Side-chain swaps in a minibinder against a Weeksellaceae tetratricopeptide repeat protein

A binder for this site has to cover greasy surface while accommodating the charges scattered through it. The target, a tetratricopeptide repeat protein from Weeksellaceae, presents aromatic and aliphatic side chains on strands and helices, interspersed with glutamates, aspartates and arginines. Covering the nonpolar patches releases ordered water, but covering a charged group strips away water that the binder must replace with a suitable partner.

The target sequence is: MKYILSVCLFLSAFFSYGQNYPFATEFVNGKIILKDLSELDGQIKWYPSQNDKLHFKSDKKAKPTKYTPDDITSFSVENLKFVPLYNFKAYADNYALVGTPTKITETFGEVVSEGKFNIYFTSIRGYNPIARTLEDYPNFVFQDANDAEKKLYAYPYRIRMKEKKYEKAKEDLYILFKDYPEIIDKIKAFKKENDFLEIIKMIEDINK

The starting binder, 65 residues long, is: SELLKQLKDAYEVVQNRYDSNLGYMEIMKFRKAPKFAEAYKKLVEKNKAQLDILKPLIEEAERLE

Modelled complex:
Amino acid sequence: MKYILSVCLFLSAFFSYGQNYPFATEFVNGKIILKDLSELDGQIKWYPSQNDKLHFKSDKKAKPTKYTPDDITSFSVENLKFVPLYNFKAYADNYALVGTPTKITETFGEVVSEGKFNIYFTSIRGYNPIARTLEDYPNFVFQDANDAEKKLYAYPYRIRMKEKKYEKAKEDLYILFKDYPEIIDKIKAFKKENDFLEIIKMIEDINK
Amino acid sequence: SELLKQLKDAYEVVQNRYDSNLGYMEIMKFRKAPKFAEAYKKLVEKNKAQLDILKPLIEEAERLE
Repeated sequence: MKYILSVCLFLSAFFSYGQNYPFATEFVNGKIILKDLSELDGQIKWYPSQNDKLHFKSDKKAKPTKYTPDDITSFSVENLKFVPLYNFKAYADNYALVGTPTKITETFGEVVSEGKFNIYFTSIRGYNPIARTLEDYPNFVFQDANDAEKKLYAYPYRIRMKEKKYEKAKEDLYILFKDYPEIIDKIKAFKKENDFLEIIKMIEDINK
Repeated sequence: SELLKQLKDAYEVVQNRYDSNLGYMEIMKFRKAPKFAEAYKKLVEKNKAQLDILKPLIEEAERLE
């Protein structure tokens, strides 16, 4: 009986704090480029979620202005640049209530590479009933820059999913990279624990 | 048992956080954002320490059952 209370308190400390995301919870210095191309320098806070807006303050005492992806051409924090992303499916773990894959209507993604294939990095957020908290699920997002429909294809990055789920995620990349058999061969050989950034570097070389 | 289940659930949660934070740390280093990479590194170290605590507790709970 005494040990049960101690274990409950111990476990509560493990669950008492949700997943940390450095620029999601604090305002940081940044810049917004609006759709009219005007620039705003100030303080930015953005929590990666389909429904969360970008919060902006012109100074530390101002009330925040909220922007949607439709309002913004891009925003930057440190040396990272973020752009609107629309209408794609992304991945979470098997237990998240959002499901996997899940539809993302609008969000922002970090620009990793631009060229023949655009590469973005973003996170989705889903309630996990085991953890009883919102968890972050990172995804790379790919696009053929010449595709008339501008379709986005996501791939999970370091998300705990079964290997069959990873193989299903690879099928979208086979479609995207159909003309690049060396990349397809690398993706087919990829295991979930391999460094996916090697594949990203191969695509960056194409973009050069 | 209830204790073992709670310990395993906690381990799974922390493992998912570890994987996600490690992913963010790696991409921030790849994009040369060292301030954010350092923040994620601290979270990764915290998650690893939590896993190191949970694993022997799970093993002991399994031995008692």

All structures here are models, and every verdict on binding is a prediction drawn from them, with nothing measured. The binder's first helix makes most of the contacts, and a short loop leads into a second helix that also reaches the target. Each trial applies one or more swaps to the running best and is compared with it.

Trial 1. With D9Y/R17K, predicted binding is reduced. Both positions lie in the binder's first helix, where Asp9 touches the target's Ile130. Binder Arg17 forms a salt bridge with target Glu135 and hydrogen bonds to the backbone of Phe14 and Tyr17. Lysine keeps the charge but lacks the broad guanidinium group that lets arginine serve several partners at once. That may matter, but the variant cannot be placed reliably on the target, and either swap could be responsible. The starting design remains the running best.

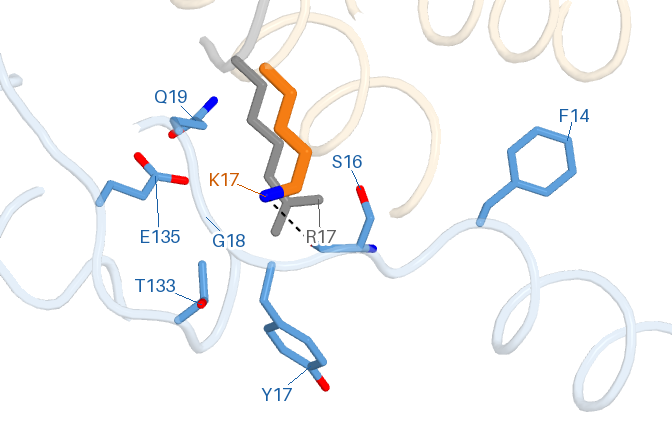
The R17K swap near target Phe14, Tyr17 and Glu135, with the old side chain in gray, the new one in orange and target residues in blue. Throughout, dashed lines are the polar contacts of just the one model drawn; the text counts only contacts that most of the models share.

Trial 2. M28Y is predicted to be neutral. Met28, late in the binder's first helix, rests against the target's strand residue Leu80, and tyrosine does the same. Elsewhere, binder Asn16 and Arg17 pick up hydrogen bonds while Arg31 and Leu57 lose nonpolar contacts. Leu80 appears to accept either a flexible chain or a ring as its neighbor. The swap is not kept.

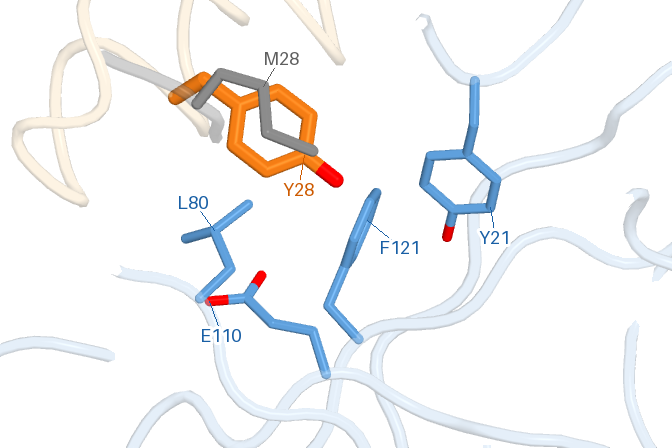
The M28Y swap with target Tyr21, Leu80, Glu110 and Phe121.

Trial 3. The F30Y variant is predicted to bind more tightly. Near the end of the binder's first helix, Phe30 lies against a target helix bearing Leu197, Ile200, Lys201 and Glu204. Tyrosine gives up the Lys201 contact, keeps the others and adds a hydrogen bond to Glu204. The likely benefit is that the ring still covers the nonpolar patch while its hydroxyl satisfies the carboxylate at the edge. This variant becomes the running best.

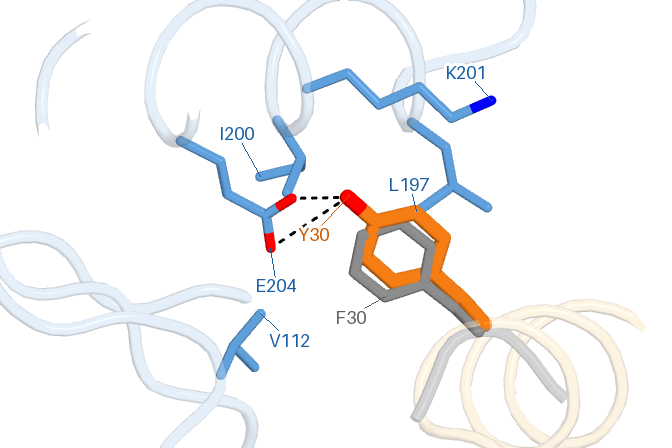
The F30Y swap beside target Leu197, Ile200, Lys201 and Glu204.

Trial 4. D9Y/R17Q is computed to be strongly unfavorable. Binder position 9, next to target Ile130, again receives a bulky ring. Position 17 now loses the charge that pairs with target Glu135, along with some of its reach toward the backbone of Phe15 and Tyr17. The model gives no dependable bound arrangement. The drop is larger than with lysine in trial 1, which suggests that the charge matters, although the running best has changed and both trials include D9Y. The pair is discarded.

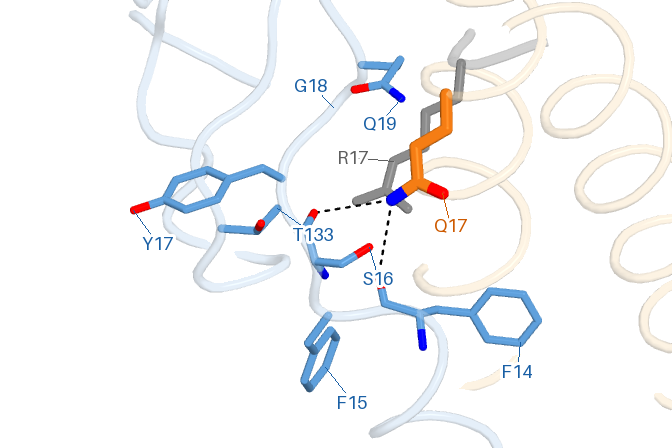
The R17Q swap among target Phe14, Phe15, Tyr17, Gln19 and Thr133.

Trial 5. K5R leaves predicted binding essentially unchanged. Position 5 is near the start of the binder's first helix, and neither lysine nor arginine makes a lasting contact with the target. Exchanging one positive side chain for another away from the interface would be expected to do little. Lys5 stays.

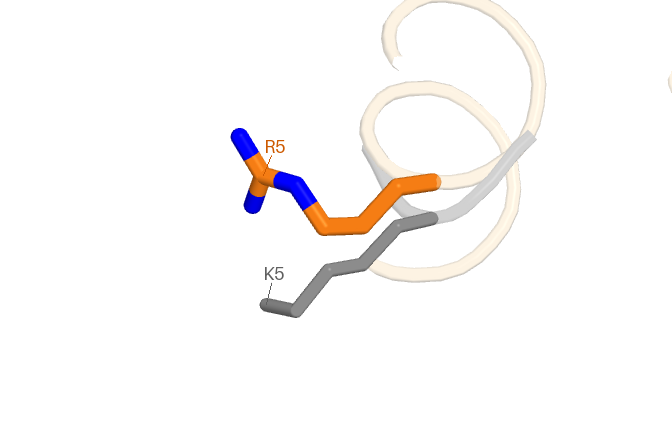
The K5R swap, with no target residue near enough to be drawn.

Trial 6. A33R is expected to hurt badly. Ala33 sits in the loop between the binder's helices, tucked against target Leu80. Arginine keeps that contact and adds a salt bridge to Glu78 and a hydrogen bond to Asn79. However, the backbone of binder Lys32 loses its own hydrogen bond to Asn79, and binder Phe36 parts from target Val77. The long side chain probably disturbs a closely fitted turn, at a cost its new polar contacts cannot repay. Alanine is retained.

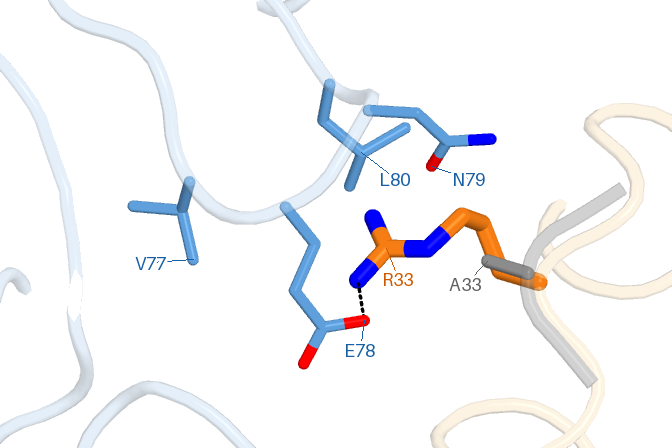
The A33R swap next to target Val77, Glu78, Asn79 and Leu80.

Trial 7. The I27L/L54Q variant is predicted to bind more weakly. In the binder's first helix, leucine at position 27 meets the same target rings as isoleucine, Phe121 and Phe140. In the second helix, the polar Gln54 abandons the contact that Leu54 makes with target Phe14. Binder Ala10 also loses touch with target Leu11 and Phe15, and binder Asn16 loses a hydrogen bond to Arg160. A looser hold on the target's nonpolar N-terminal helix is a plausible cause, but the swaps are not tested separately. Neither is carried forward.

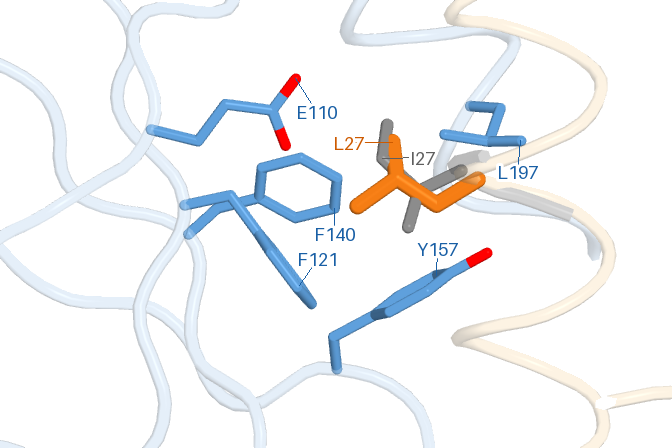
The I27L swap with target Glu110, Phe121, Phe140 and Tyr157.

Trial 8. With R31Y/F36I, predicted binding is sharply reduced. Arg31 ends the binder's first helix, where it pairs with target Glu110, lies along Val112 and hydrogen bonds to the backbone of Val111. Phe36, in the second helix, fits among target Pro22, Phe23, Val77, Glu78 and Leu80. The swaps remove a positive charge at one site and a broad ring at the other. No trustworthy complex emerges, so the damage cannot be apportioned, and the running best stands.

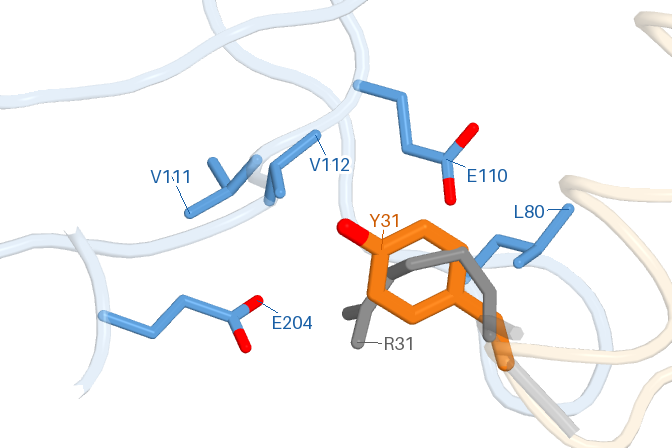
The R31Y swap near target Leu80, Glu110, Val111 and Val112.

Trial 9. L22R is predicted to be deleterious. Leu22, midway along the binder's first helix, leans on the target's loop residue Arg158. An arginine here replaces that contact with two positive charges close together, and the nearby binder Asp19 slips away from target Arg160. Repulsion is the simplest explanation, and Leu22 is kept.

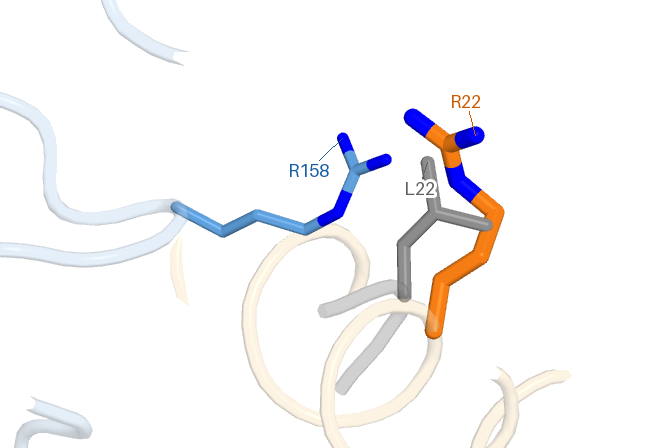
The L22R swap beside target Arg158.

Trial 10. E12K/Y30K is computed to be highly unfavorable. Early in the binder's first helix, Glu12 touches target Tyr95 and forms a salt bridge with Arg160, so lysine reverses a well-matched charge. At the helix's far end, Lys30 could in principle pair with target Glu204, but it offers no ring to cover Leu197 and Ile200. Either change could be costly, and the modeled binding position is too uncertain to show which. Both are dropped.

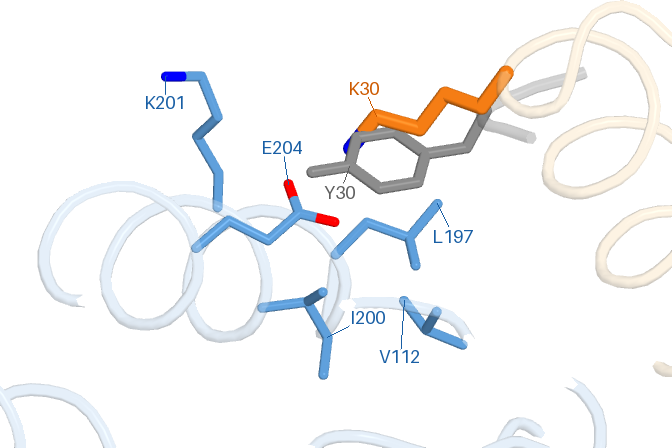
The Y30K swap with target Leu197, Ile200, Lys201 and Glu204.

Trial 11. N16S improves predicted binding. In the binder's first helix, Asn16 hydrogen bonds to target Asp93 and Arg160. Serine keeps only the bond to Asp93, and binder Tyr24 loses contact with target Tyr21. These losses do not explain the gain, though a smaller side chain may fit this polar spot with less strain. Ser16 joins Tyr30 in the running best.

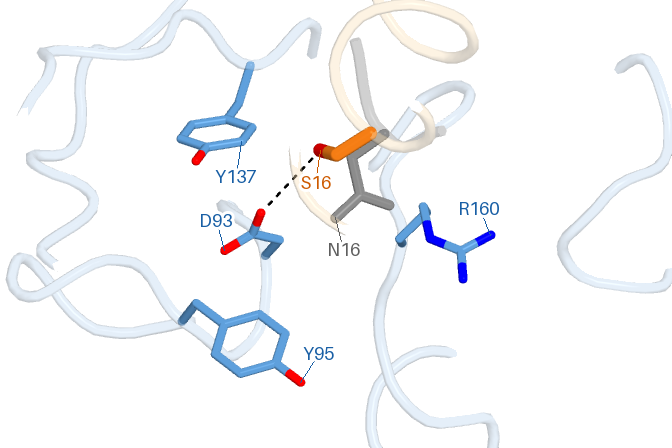
The N16S swap among target Asp93, Tyr95, Tyr137 and Arg160.

Trial 12. The M28P variant is predicted to bind far more weakly. Proline loses the contact that binder Met28 makes with target Leu80, and binder Tyr30 comes away from target Leu197 and Ile200. Proline has no backbone amide hydrogen and tends to bend a helix. Since tyrosine is tolerated here, the likely problem is distortion of the first helix, which would displace neighboring side chains too. The swap is rejected.

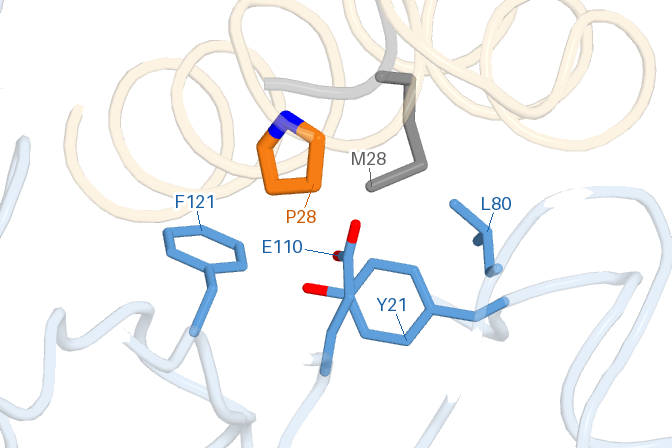
The M28P swap with target Tyr21, Leu80, Glu110 and Phe121.

Trial 13. M28Y/F36Y is predicted to be beneficial. Binder Tyr28 maintains the contact with target Leu80. In the second helix, Tyr36 stays against target Pro22, Phe23, Glu78 and Leu80 but leaves Val77, while the adjacent binder Lys35 gains a salt bridge to Glu78. A more polar ring may suit this partly charged surface. M28Y alone is neutral in trial 2, but that test uses an earlier design and F36Y is never tried alone, so the credit belongs to the pair. Both enter the running best.

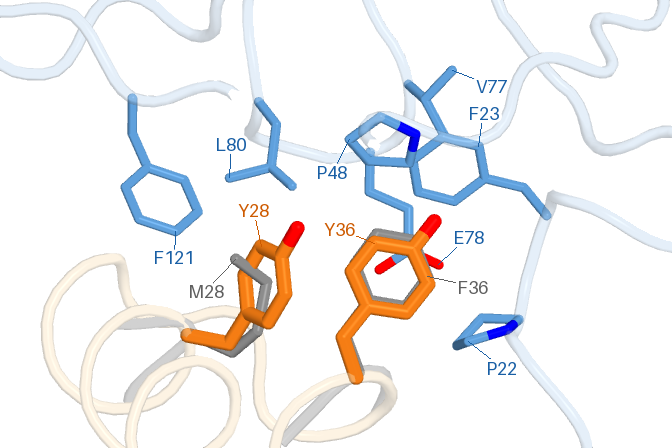
The F36Y and M28Y swaps near target Pro22, Phe23, Glu78, Leu80 and Phe121.

Trial 14. R31K is expected to hurt. At the end of the binder's first helix, lysine preserves the salt bridge to target Glu110 and the hydrogen bond to the Val111 backbone. It loses the contact with Val112 and the bond from its own backbone to Asn79. Elsewhere, binder Tyr28 gains a hydrogen bond to Glu110, but binder Asp19 loses its salt bridge to Arg160. Charge alone seems insufficient here, with arginine's length and flat tip probably contributing to the fit. Arg31 remains.

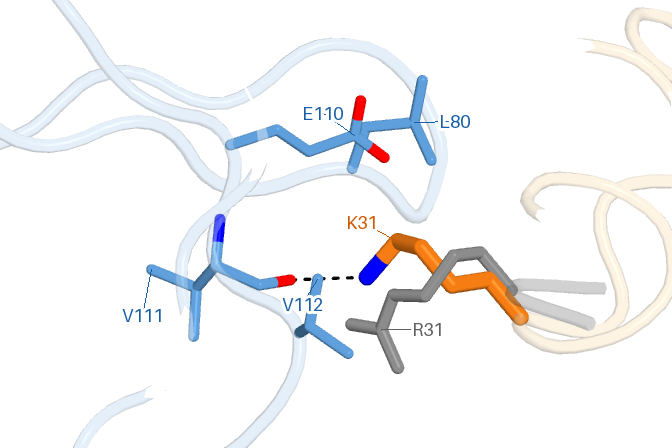
The R31K swap beside target Leu80, Glu110, Val111 and Val112.

Trial 15. For L22E, predicted binding is about the same. Glutamate in the middle of the binder's first helix trades leucine's nonpolar contact with target Arg158 for a salt bridge. The attraction may only just offset the lost contact and the cost of taking water from both charges. Together with trial 9, this suggests that Arg158 penalizes a positive neighbor without necessarily rewarding a negative one. The running best keeps Leu22.

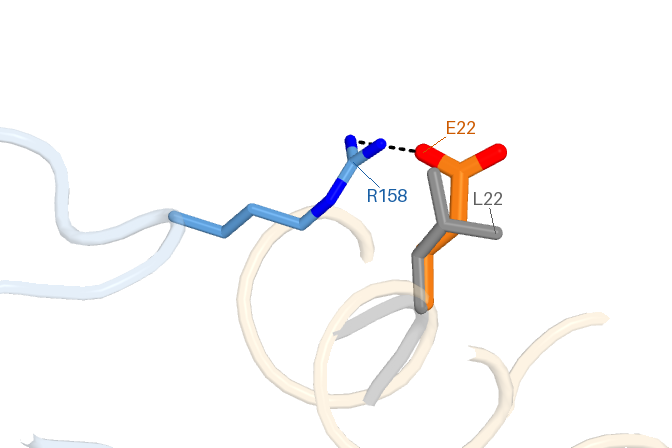
The L22E swap beside target Arg158.

Trial 16. S20R/I27Y is computed to be favorable. Both positions are in the binder's first helix and face the target's strands. Ser20 touches only Pro138, whereas Arg20 also lies along Tyr137, forms a salt bridge with Glu135 and hydrogen bonds to the Asp136 backbone. Tyr27 keeps isoleucine's contacts with Phe121 and Phe140, extends to Val112 and Tyr157, and hydrogen bonds to Glu110. The hydrogen bond to Tyr157 passes from binder Glu26 to the backbone of binder Gly23. Each larger side chain appears to fill spare room and reach an acidic partner, though their separate contributions are unknown. Both swaps are kept.

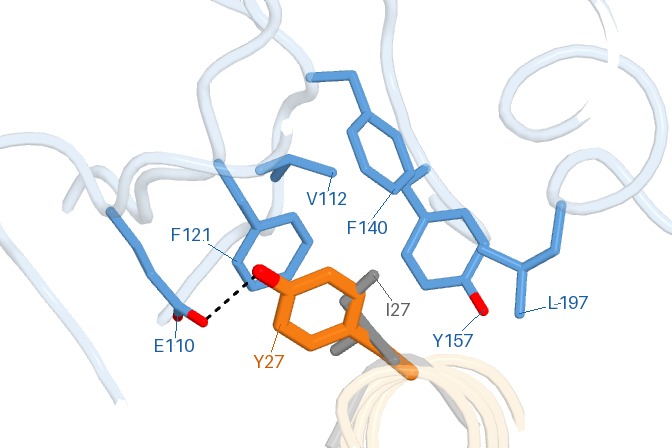
The I27Y swap among target Glu110, Val112, Phe121, Phe140 and Tyr157.

The overall best design carries N16S/S20R/I27Y/M28Y/F30Y/F36Y. It is predicted to bind much more tightly than the starting design, and its interface is modeled with confidence.

Its sequence is: SELLKQLKDAYEVVQSRYDRNLGYMEYYKYRKAPKYAEAYKKLVEKNKAQLDILKPLIEEAERLE

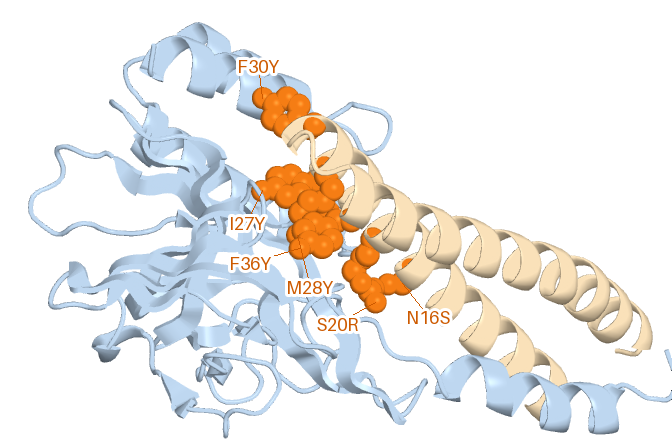
The whole final complex, with the target in pale blue, the binder in pale orange and the side chains that differ from the start as orange spheres.

For this target, the predictions favor an unbroken first helix that sets aromatic rings on nonpolar patches and polar groups at their charged edges. The clearest case is binder Tyr30, which covers target Leu197 and Ile200 and bonds to Glu204. Binder Tyr27, favored together with Arg20, follows the same pattern at Phe121, Phe140 and Glu110, and the neighboring Tyr24 covers Phe121 and Pro138. In the second helix, the favored design places Tyr36, introduced with Tyr28, against target Phe23 and Leu80, and keeps Leu54 against Phe14.

Among polar positions, the models prefer arginine to lysine at binder position 31, opposite target Glu110, and serine to asparagine at position 16, opposite Asp93. They also support binder Arg17 and Arg20 near target Glu135, and binder Glu12 near Arg160, although that evidence comes from paired swaps. Position 5 accepts either lysine or arginine, and position 22 either leucine or glutamate. The predictions argue against a positive charge facing target Arg158, proline at binder position 28, and a long arginine in place of the small Ala33 in the binder's loop, even though it brings a new salt bridge.